Student: Which surface of the target does this nanobody cover? The target is an acyl carrier protein from a Bacteroidales bacterium: MPLELTSQLMNIDDFITRIEEEFDDLTPGTLKPESIFREVFEWNSINALILIAMVKTEYDVAINAEDIASSKTVADIYRIIEERVS

The starting nanobody is: DVQLVESGGGLVQPGGSLRLSCAASGRDFSDIDMGWFRQAPGKAREFVVAIDPDGNAYDAVSLEGRFTISRDNAKNTVYLQINSLRPEDTAVYYCASIAPDDDDDDDEGVLKLYWGQGTLVTVSS

The two are predicted to dock like this:
């Protein structure tokens, strides 16, 4: 993927902004790429629905429960999205 | 075939109320989370409210009693009651759920996101 296409699309800072907007119990500006999302979120099936739906609608990318389970940080999830963007 | 079909949208005046329905078919959704999302013109689709199999509701925005979700598992249907409607509530409302792929083993299956077609709510005087 050319870097110019990546810079014209969403970047990880935009992904974090969308997360903070979608999960409105977060204080904006506190989430970082290295944040461990299970320490930031009370992780449950509803939060999984919200995240999976947001990723599909914003990036047209499908992620599943195994993708989330194998990820530790926000950056790990973003890397999966980045690999699957068409 | 799994289908989610929303209904109940329409034109309402500010301060009015509306009840949306999401009828699910093609599988039993009684043990599955169900949720409502909305998309206003020119904006990203956003989470509104969801309900788990035990009937616990989860809001994403400060709705303070304006948006109430409920489910009737005997009818495989989820409802969204919207009260004190405001012009900013104008949007297409979508029912959504994550469930195992319907053509695969359910314990082995990849979870798949299902959406309805949406129902339009317009709040205008």
């Amino acid at each position: 993927m050319p870097l110019e296409l990546t810079s014209q699309l969403m970047n990880i800072d935009d992904f974090i902004t969308r997360i903070e907007e979608e999960f409105d119990d977060l204080t904006p500006g506190t989430l970082k790429p290295e944040s461990i999302f299970r320490e930031v979120f009370e992780w449950n099936s509803i939060n999984a629905l919200i995240l999976i739906a947001m990723v599909k609608t914003e990036y047209d990318v499908a992620i599943n429960a195994e993708d989330i389970a194998s990820s530790k940080t926000v950056a790990d999830i973003y890397r999966i999205i980045e690999e699957r963007v068409s | 075939d799994v289908q989610l079909v929303e209904s109940g949208g329409g034109l309402v005046q500010p301060g009015g109320s509306l009840r949306l329905s999401c009828a699910a078919s093609g599988r039993d959704f009684s043990d599955i989370d169900m949720g409502w999302f909305r998309q206003a013109p020119g904006k990203a689709r956003e989470f509104v409210v969801a309900i788990d199999p035990d009937g616990n509701a989860y809001d994403a925005v400060s709705l303070e009693g304006r948006f109430t979700i409920s489910r009737d598992n005997a009818k495989n249907t989820v409802y969204l009651q919207i009260n004190s409607l405001r012009p900013e509530d104008t949007a297409v409302y979508y029912c959504a759920s994550i469930a195992p792929d319907d053509d695969d083993d359910d314990d082995e299956g990849v979870l798949k996101l299902y959406w309805g077609q949406g129902t339009l709510v317009t709040v205008s005087s």

Tutor: Mostly one helical face, where target Ile46, Leu49, Ile50, Ile52 and Ala53 form a hydrophobic strip, with an acidic stretch around Glu22 and Asp24 nearby. The binder meets it with all three CDR loops and several framework residues. Numbering is sequential along each chain, with no antibody scheme. Every structure and every shift in binding here is a prediction, not a measurement.

Student: Each trial alters the binder, then, and is compared with the best design so far, the baseline. What comes of isoleucine 51 to leucine, leucine 111 to alanine and leucine 113 to valine?

Tutor: Predicted affinity falls sharply, and no reliable pose emerges. Ile51 in CDR2 and Leu111 in CDR3 only graze the target, but Leu113, also in CDR3, rests on target Ala53 and Lys56. Valine may be too short there, though the three changes cannot be separated.

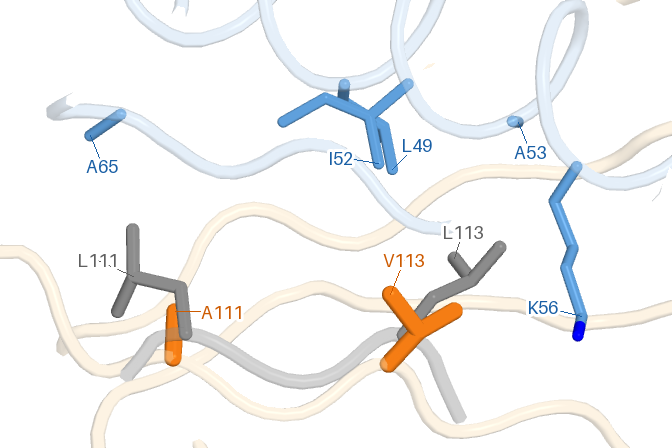
Leucine 113 to valine and leucine 111 to alanine, laid onto the earlier pose near target Ala53, Lys56 and Ala65, with old side chains gray, new ones orange and target residues blue. Only one of the repeated predictions is pictured each time, with dashes for its possible hydrogen bonds; the discussion ignores those that don't recur across predictions.

Student: What about isoleucine 98 to tryptophan, valine 110 to tyrosine and leucine 111 to asparagine, all in CDR3?

Tutor: This is a much poorer predicted binder, with no dependable placement. Ile98 lies against target Leu49 and Ile52, where tryptophan's double ring might not fit. The other two positions have little or no target contact.

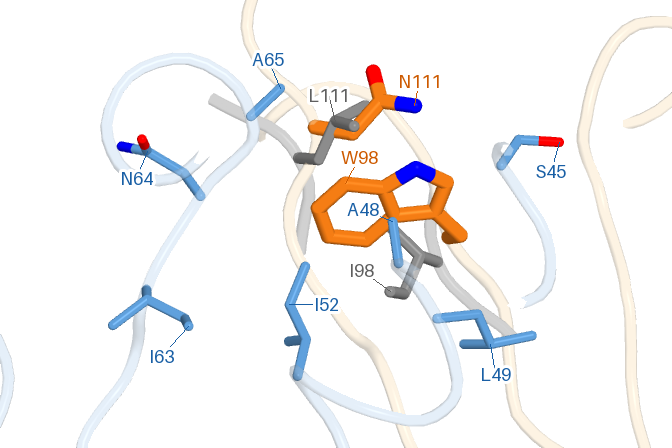
Isoleucine 98 to tryptophan and leucine 111 to asparagine near target Leu49, Ile52 and Ala65.

Student: And aspartate 33 to valine with aspartate 105 to proline?

Tutor: Predicted affinity rises, and this becomes the baseline. In CDR1, Asp33 hydrogen-bonds to target Ser45 and touches Ile46. Valine gives up the bond but sits against Ser45, Ile46 and Leu49, plausibly a better match than a charge beside this greasy strip. Binder Asp52 and Tyr58 also gain contacts, with target Ile46 and Ile50 respectively. Position 105 in CDR3 has no lasting contact either way, though proline could contribute by stiffening the loop.

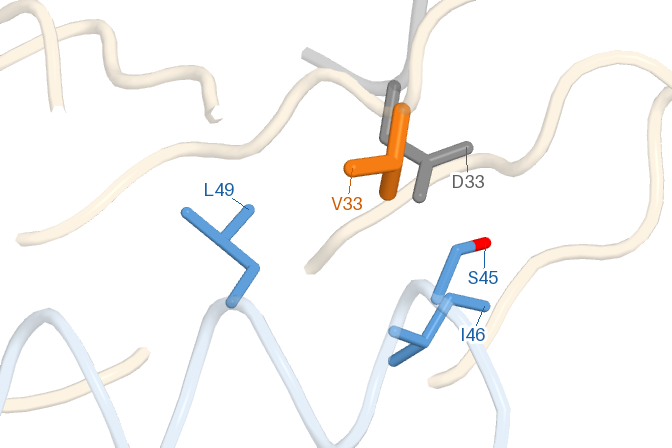
Aspartate 33 to valine beside target Ser45, Ile46 and Leu49.

Student: How do proline 53 to threonine and serine 97 to isoleucine fare?

Tutor: They are expected to hurt badly, and the pose becomes uncertain. Pro53 in CDR2 only brushes target Ser45, as Ser97 in CDR3 does Leu49. Such light contacts don't explain the result; altered loop shape might.

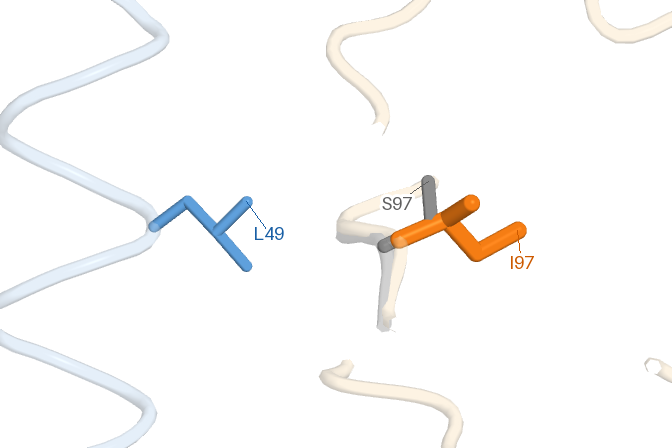
Serine 97 to isoleucine, laid onto the earlier pose near target Leu49.

Student: Suppose we take serine 97 to tryptophan and leucine 113 to valine.

Tutor: Predicted affinity is far lower. The binder docks differently: Val113 meets target Ile50 instead of Ala53 and Lys56, and Trp97 finds no stable partner. The added bulk or the shortened side chain may disfavor the original arrangement.

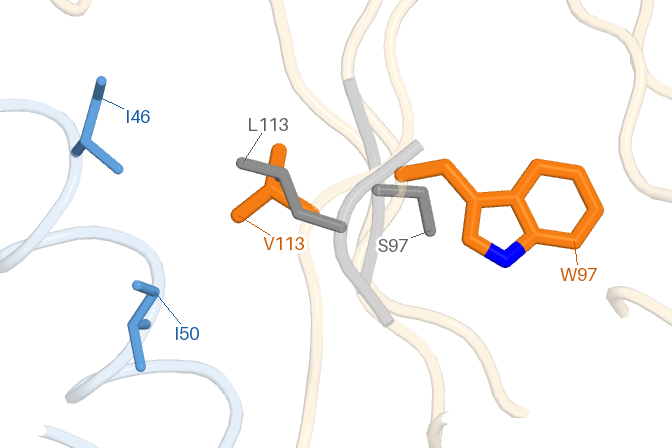
Leucine 113 to valine and serine 97 to tryptophan near target Ile46 and Ile50, with the old binder laid onto the new pose.

Student: What of glycine 35 to aspartate, asparagine 56 to phenylalanine and tyrosine 58 to phenylalanine?

Tutor: The result is a far poorer predicted binder with no credible pose. Tyr58 in CDR2 lies on target Ile46 and Ile50 and hydrogen-bonds to Asp25, a bond phenylalanine cannot make. Asn56 merely skims target Ile46. Replacing Gly35 in CDR1 may also put a charge beside target Leu49.

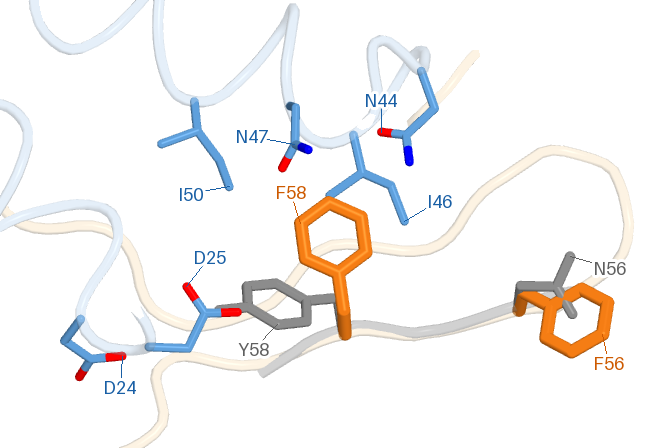
Tyrosine 58 to phenylalanine and asparagine 56 to phenylalanine, laid onto the earlier pose near target Asp25, Ile46 and Ile50.

Student: Then tyrosine 58 to histidine, isoleucine 98 to tyrosine and leucine 111 to valine?

Tutor: Together they are expected to help, and all three enter the baseline. Tyr98 gives up isoleucine's contacts with target Ala48 and Leu49, keeps Ile52, and hydrogen-bonds to the backbone of Ala65. His58 retains only target Ile46, and position 111 remains marginal. The new bond may outweigh those losses, since tyrosine offers both a ring for packing and a polar tip, but nothing isolates it.

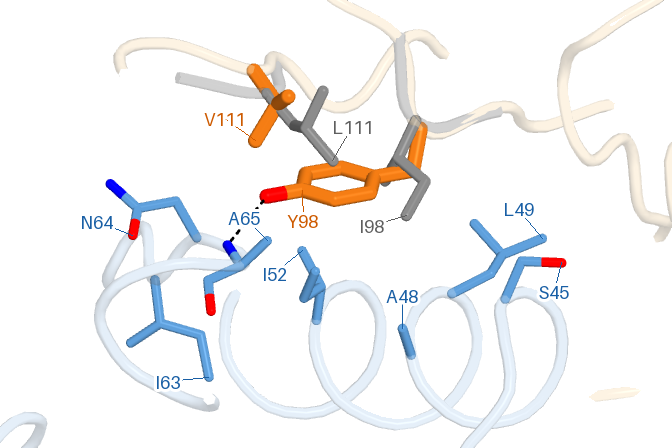
Isoleucine 98 to tyrosine and leucine 111 to valine near target Leu49, Ile52 and Ala65.

Student: What happens with histidine 58 to lysine and valine 111 back to leucine?

Tutor: Predicted affinity is higher, so both are carried forward. Where histidine touches only target Ile46, lysine lies along Ile46 and Ile50, forms a salt bridge with Asp25 and hydrogen-bonds to Asn47. A carbon chain ending in a positive charge suits this border between hydrophobic and acidic surface. Leu111 makes no consistent contact, so lysine is the likelier cause.

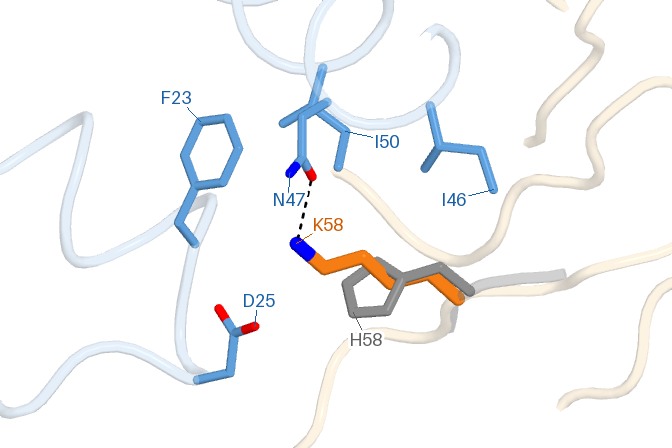
Histidine 58 to lysine among target Asp25, Ile46, Asn47 and Ile50.

Student: And valine 33 to alanine with leucine 113 to tryptophan?

Tutor: Predicted affinity falls. Ala33 keeps target Ser45 but no longer reaches Ile46 or Leu49. Leu113 in this baseline covers target Ile52, Ala53 and Lys56; tryptophan trades Lys56 for Leu49. Binder Tyr98 loses its backbone bond too. Thinner packing and that missing bond could both matter.

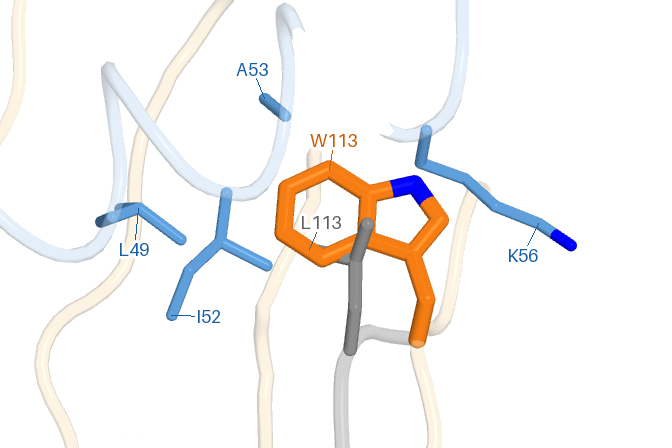
Leucine 113 to tryptophan near target Leu49, Ile52, Ala53 and Lys56.

Student: How about alanine 50 to aspartate and leucine 113 to isoleucine?

Tutor: They are expected to hurt severely, leaving no trustworthy pose. Ala50 in CDR2 sits against target Ile46, where burying a charge would probably be costly. Isoleucine also branches nearer the backbone than leucine, which may disturb the fit on target Ala53 and Lys56.

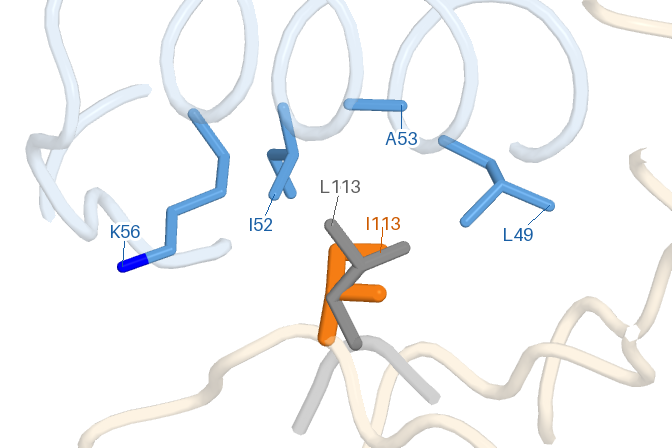
Leucine 113 to isoleucine beside target Ile52, Ala53 and Lys56.

Student: What if leucine 113 to isoleucine comes with valine 33 to leucine?

Tutor: Predicted affinity drops steeply. Leu33 touches the same target residues as valine, while Ile113 swaps target Lys56 for Leu49. Binder Tyr98 gains Leu49 too, but binder Arg45, Asp52 and Val61 lose their packing on target Thr57, Ile46 and Asp24 respectively. Small differences in shape seem to unsettle the whole interface.

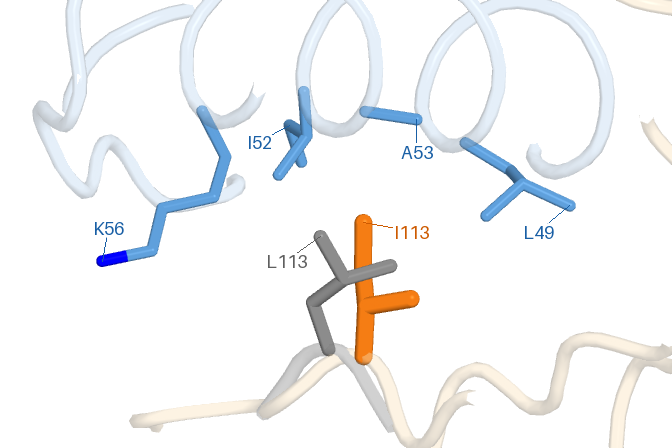
Leucine 113 to isoleucine near target Leu49, Ile52, Ala53 and Lys56.

Student: What do aspartate 52 to histidine and proline 53 to leucine do in CDR2?

Tutor: They give a poorer predicted binder. His52 still meets target Ile46, but Leu53 loses proline's faint touch on Ser45. Binder Ala50 leaves target Ile46, Leu113 leaves Lys56, and Tyr98 picks up Leu49 while losing its bond to Ala65. A reshaped loop may be shifting the binder.

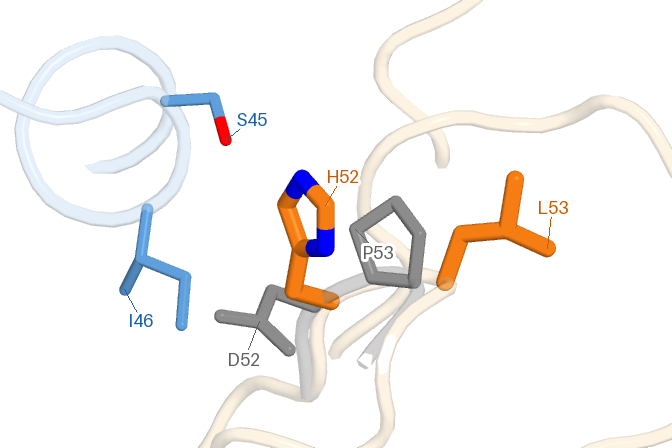
Aspartate 52 to histidine and proline 53 to leucine near target Ser45 and Ile46.

Student: Consider asparagine 56 to tyrosine, lysine 58 to methionine and leucine 113 to isoleucine.

Tutor: Predicted affinity is much lower, and the binder cannot be placed with confidence. Methionine resembles lysine's carbon chain but lacks the charged tip that engages target Asp25 and Asn47. That may matter, as may the new ring near target Ile46 or Ile113, which has appeared only in poorer predicted binders.

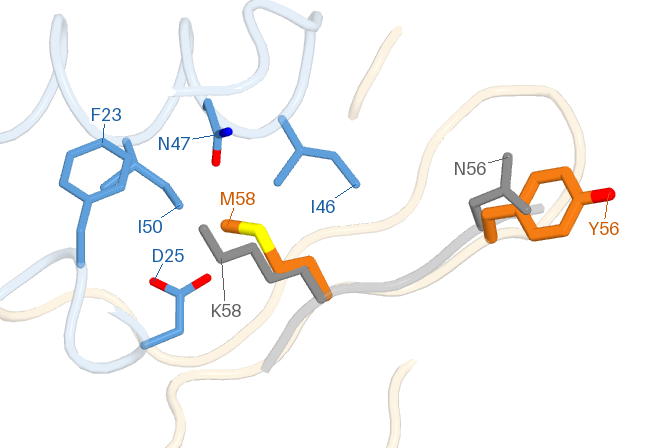
Lysine 58 to methionine and asparagine 56 to tyrosine, laid onto the earlier pose near target Asp25, Ile46, Asn47 and Ile50.

Student: And aspartate 52 to tyrosine with alanine 57 to tryptophan?

Tutor: The pair is expected to hurt. Tyr52 keeps target Ile46 and adds packing and a hydrogen bond with Asn44, while Trp57 in CDR2, like alanine, hardly reaches Ile46. Binder Val33 loses target Leu49, however, so a gain at the rim may come at the center's expense.

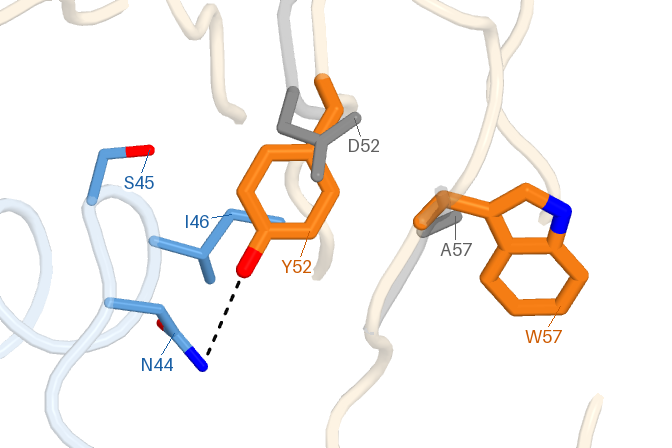
Aspartate 52 to tyrosine and alanine 57 to tryptophan near target Asn44, Ser45 and Ile46.

Student: Where do glycine 35 to proline and serine 97 to valine lead?

Tutor: To a large fall in predicted affinity. Pro35 presses more firmly on target Leu49, while Val97 has no regular contact. Binder Tyr98 gains Leu49, and its backbone bond moves from target Ala65 to Ile63. Binder Arg45 loses target Thr57, and Leu113 loses Ile52. Positions 35 and 97 perhaps need to stay small for their neighbors to seat properly.

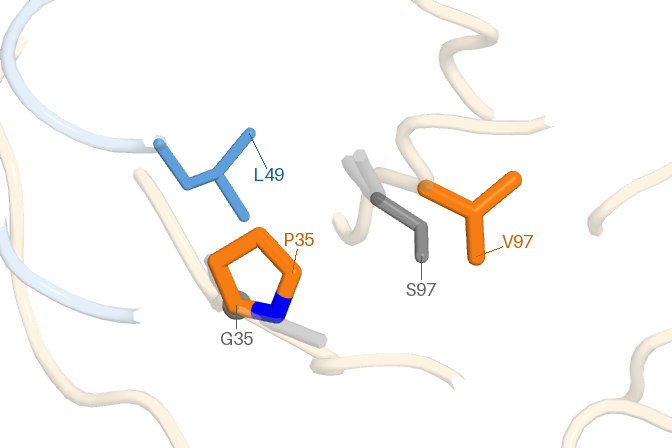
Glycine 35 to proline and serine 97 to valine beside target Leu49.

Student: What about glycine 35 to arginine and tyrosine 98 to asparagine?

Tutor: That is a much poorer predicted binder, lacking a convincing pose. Arginine would bring bulk and charge near target Leu49, and asparagine is probably too short to both cover Ile52 and reach the Ala65 backbone.

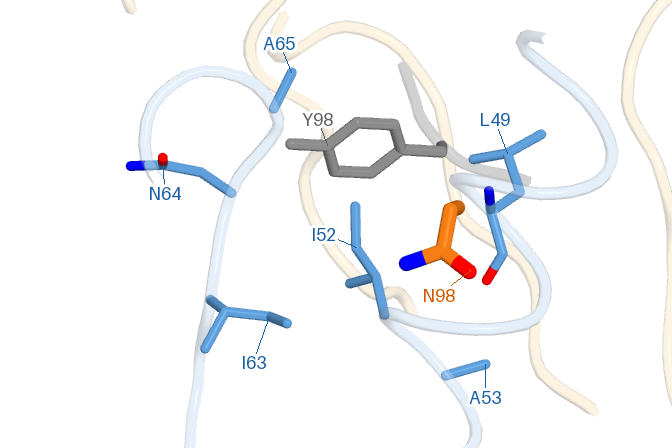
Tyrosine 98 to asparagine near target Ile52 and Ala65.

Student: And alanine 50 to glutamine, isoleucine 51 to leucine and tyrosine 98 to leucine?

Tutor: Predicted affinity falls a long way, and no pose is well supported. Glutamine may crowd target Ile46, and Leu98 has no hydroxyl to offer Ala65. The part played by Leu51, at a position that hardly meets the target, is unclear.

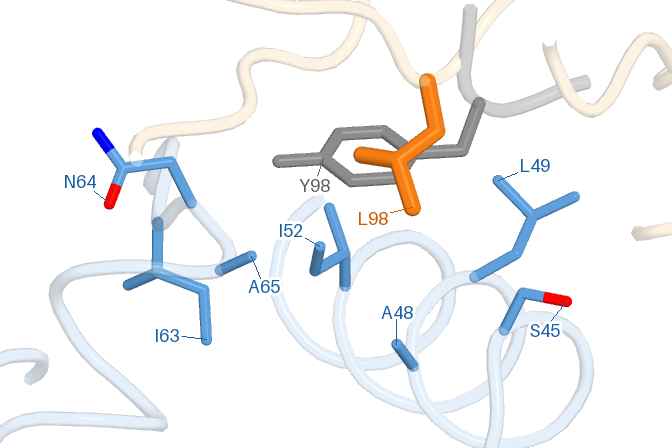
Tyrosine 98 to leucine near target Leu49, Ile52 and Ala65.

Student: How do methionine 34 to phenylalanine, alanine 50 to phenylalanine and alanine 57 to isoleucine turn out?

Tutor: They are expected to hurt greatly, again without a reliable pose. Met34 in CDR1 only grazes target Leu49, and Ala57 only grazes Ile46. Position 50 has now fared badly with charged, polar and aromatic replacements, suggesting little room against target Ile46, though each comes with other changes.

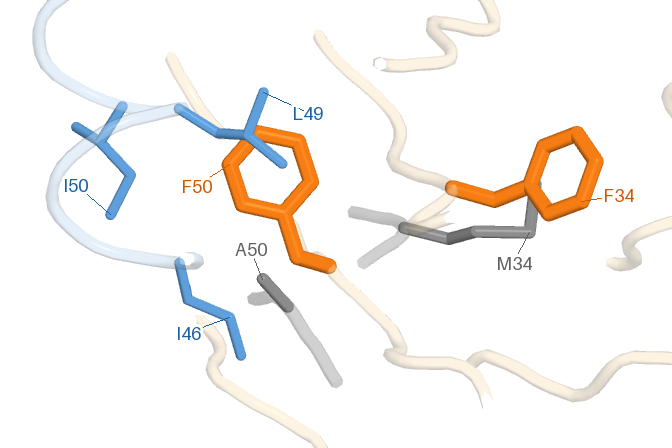
Alanine 50 to phenylalanine and methionine 34 to phenylalanine near target Ile46, Leu49 and Ile50.

Student: Which design is best overall?

Tutor: The baseline carrying Val33, Lys58, Tyr98 and Pro105. Its predicted affinity is far higher than the start's, and its interface is modelled with confidence: DVQLVESGGGLVQPGGSLRLSCAASGRDFSDIVMGWFRQAPGKAREFVVAIDPDGNAKDAVSLEGRFTISRDNAKNTVYLQINSLRPEDTAVYYCASYAPDDDDPDDEGVLKLYWGQGTLVTVSS

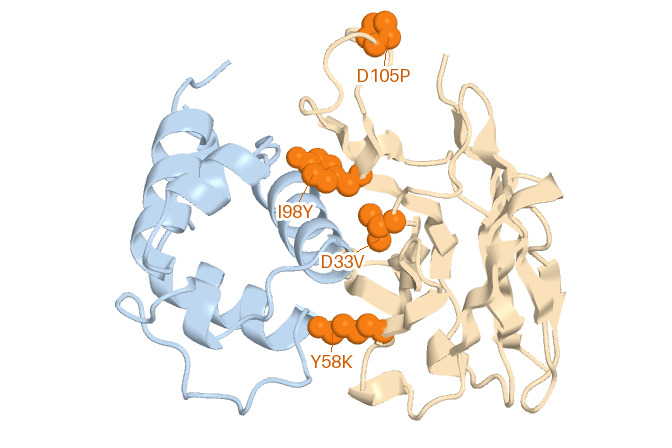
The whole final complex, target pale blue and binder pale orange, with side chains that differ from the start as orange spheres.

Student: So what does this target want from a binder?

Tutor: The predictions favor closely fitted nonpolar side chains on the helical strip: binder Val33 on target Ile46 and Leu49, a small Ala50 against Ile46, and Leu113 across Ile52, Ala53 and Lys56. At the edges they favor residues that combine packing with a polar tip: Lys58 reaching target Asp25 and Asn47, and Tyr98 reaching the Ala65 backbone.

The framework, unchanged throughout, supplies the rest. Binder Phe37, Phe47, Trp115 and Arg45 cover the helix from target Leu49 to Thr57, while binder Phe47, Val61 and Ser62 hydrogen-bond to target Glu22 or Asp24.

The predictions disfavor enlarging binder Gly35, Ala50 or Ser97, replacing Leu113 even with a close relative, and adding bulk at CDR2 positions 52, 53, 56 and 57. Since the changes all come in groups, these cautions are inferences from recurring patterns.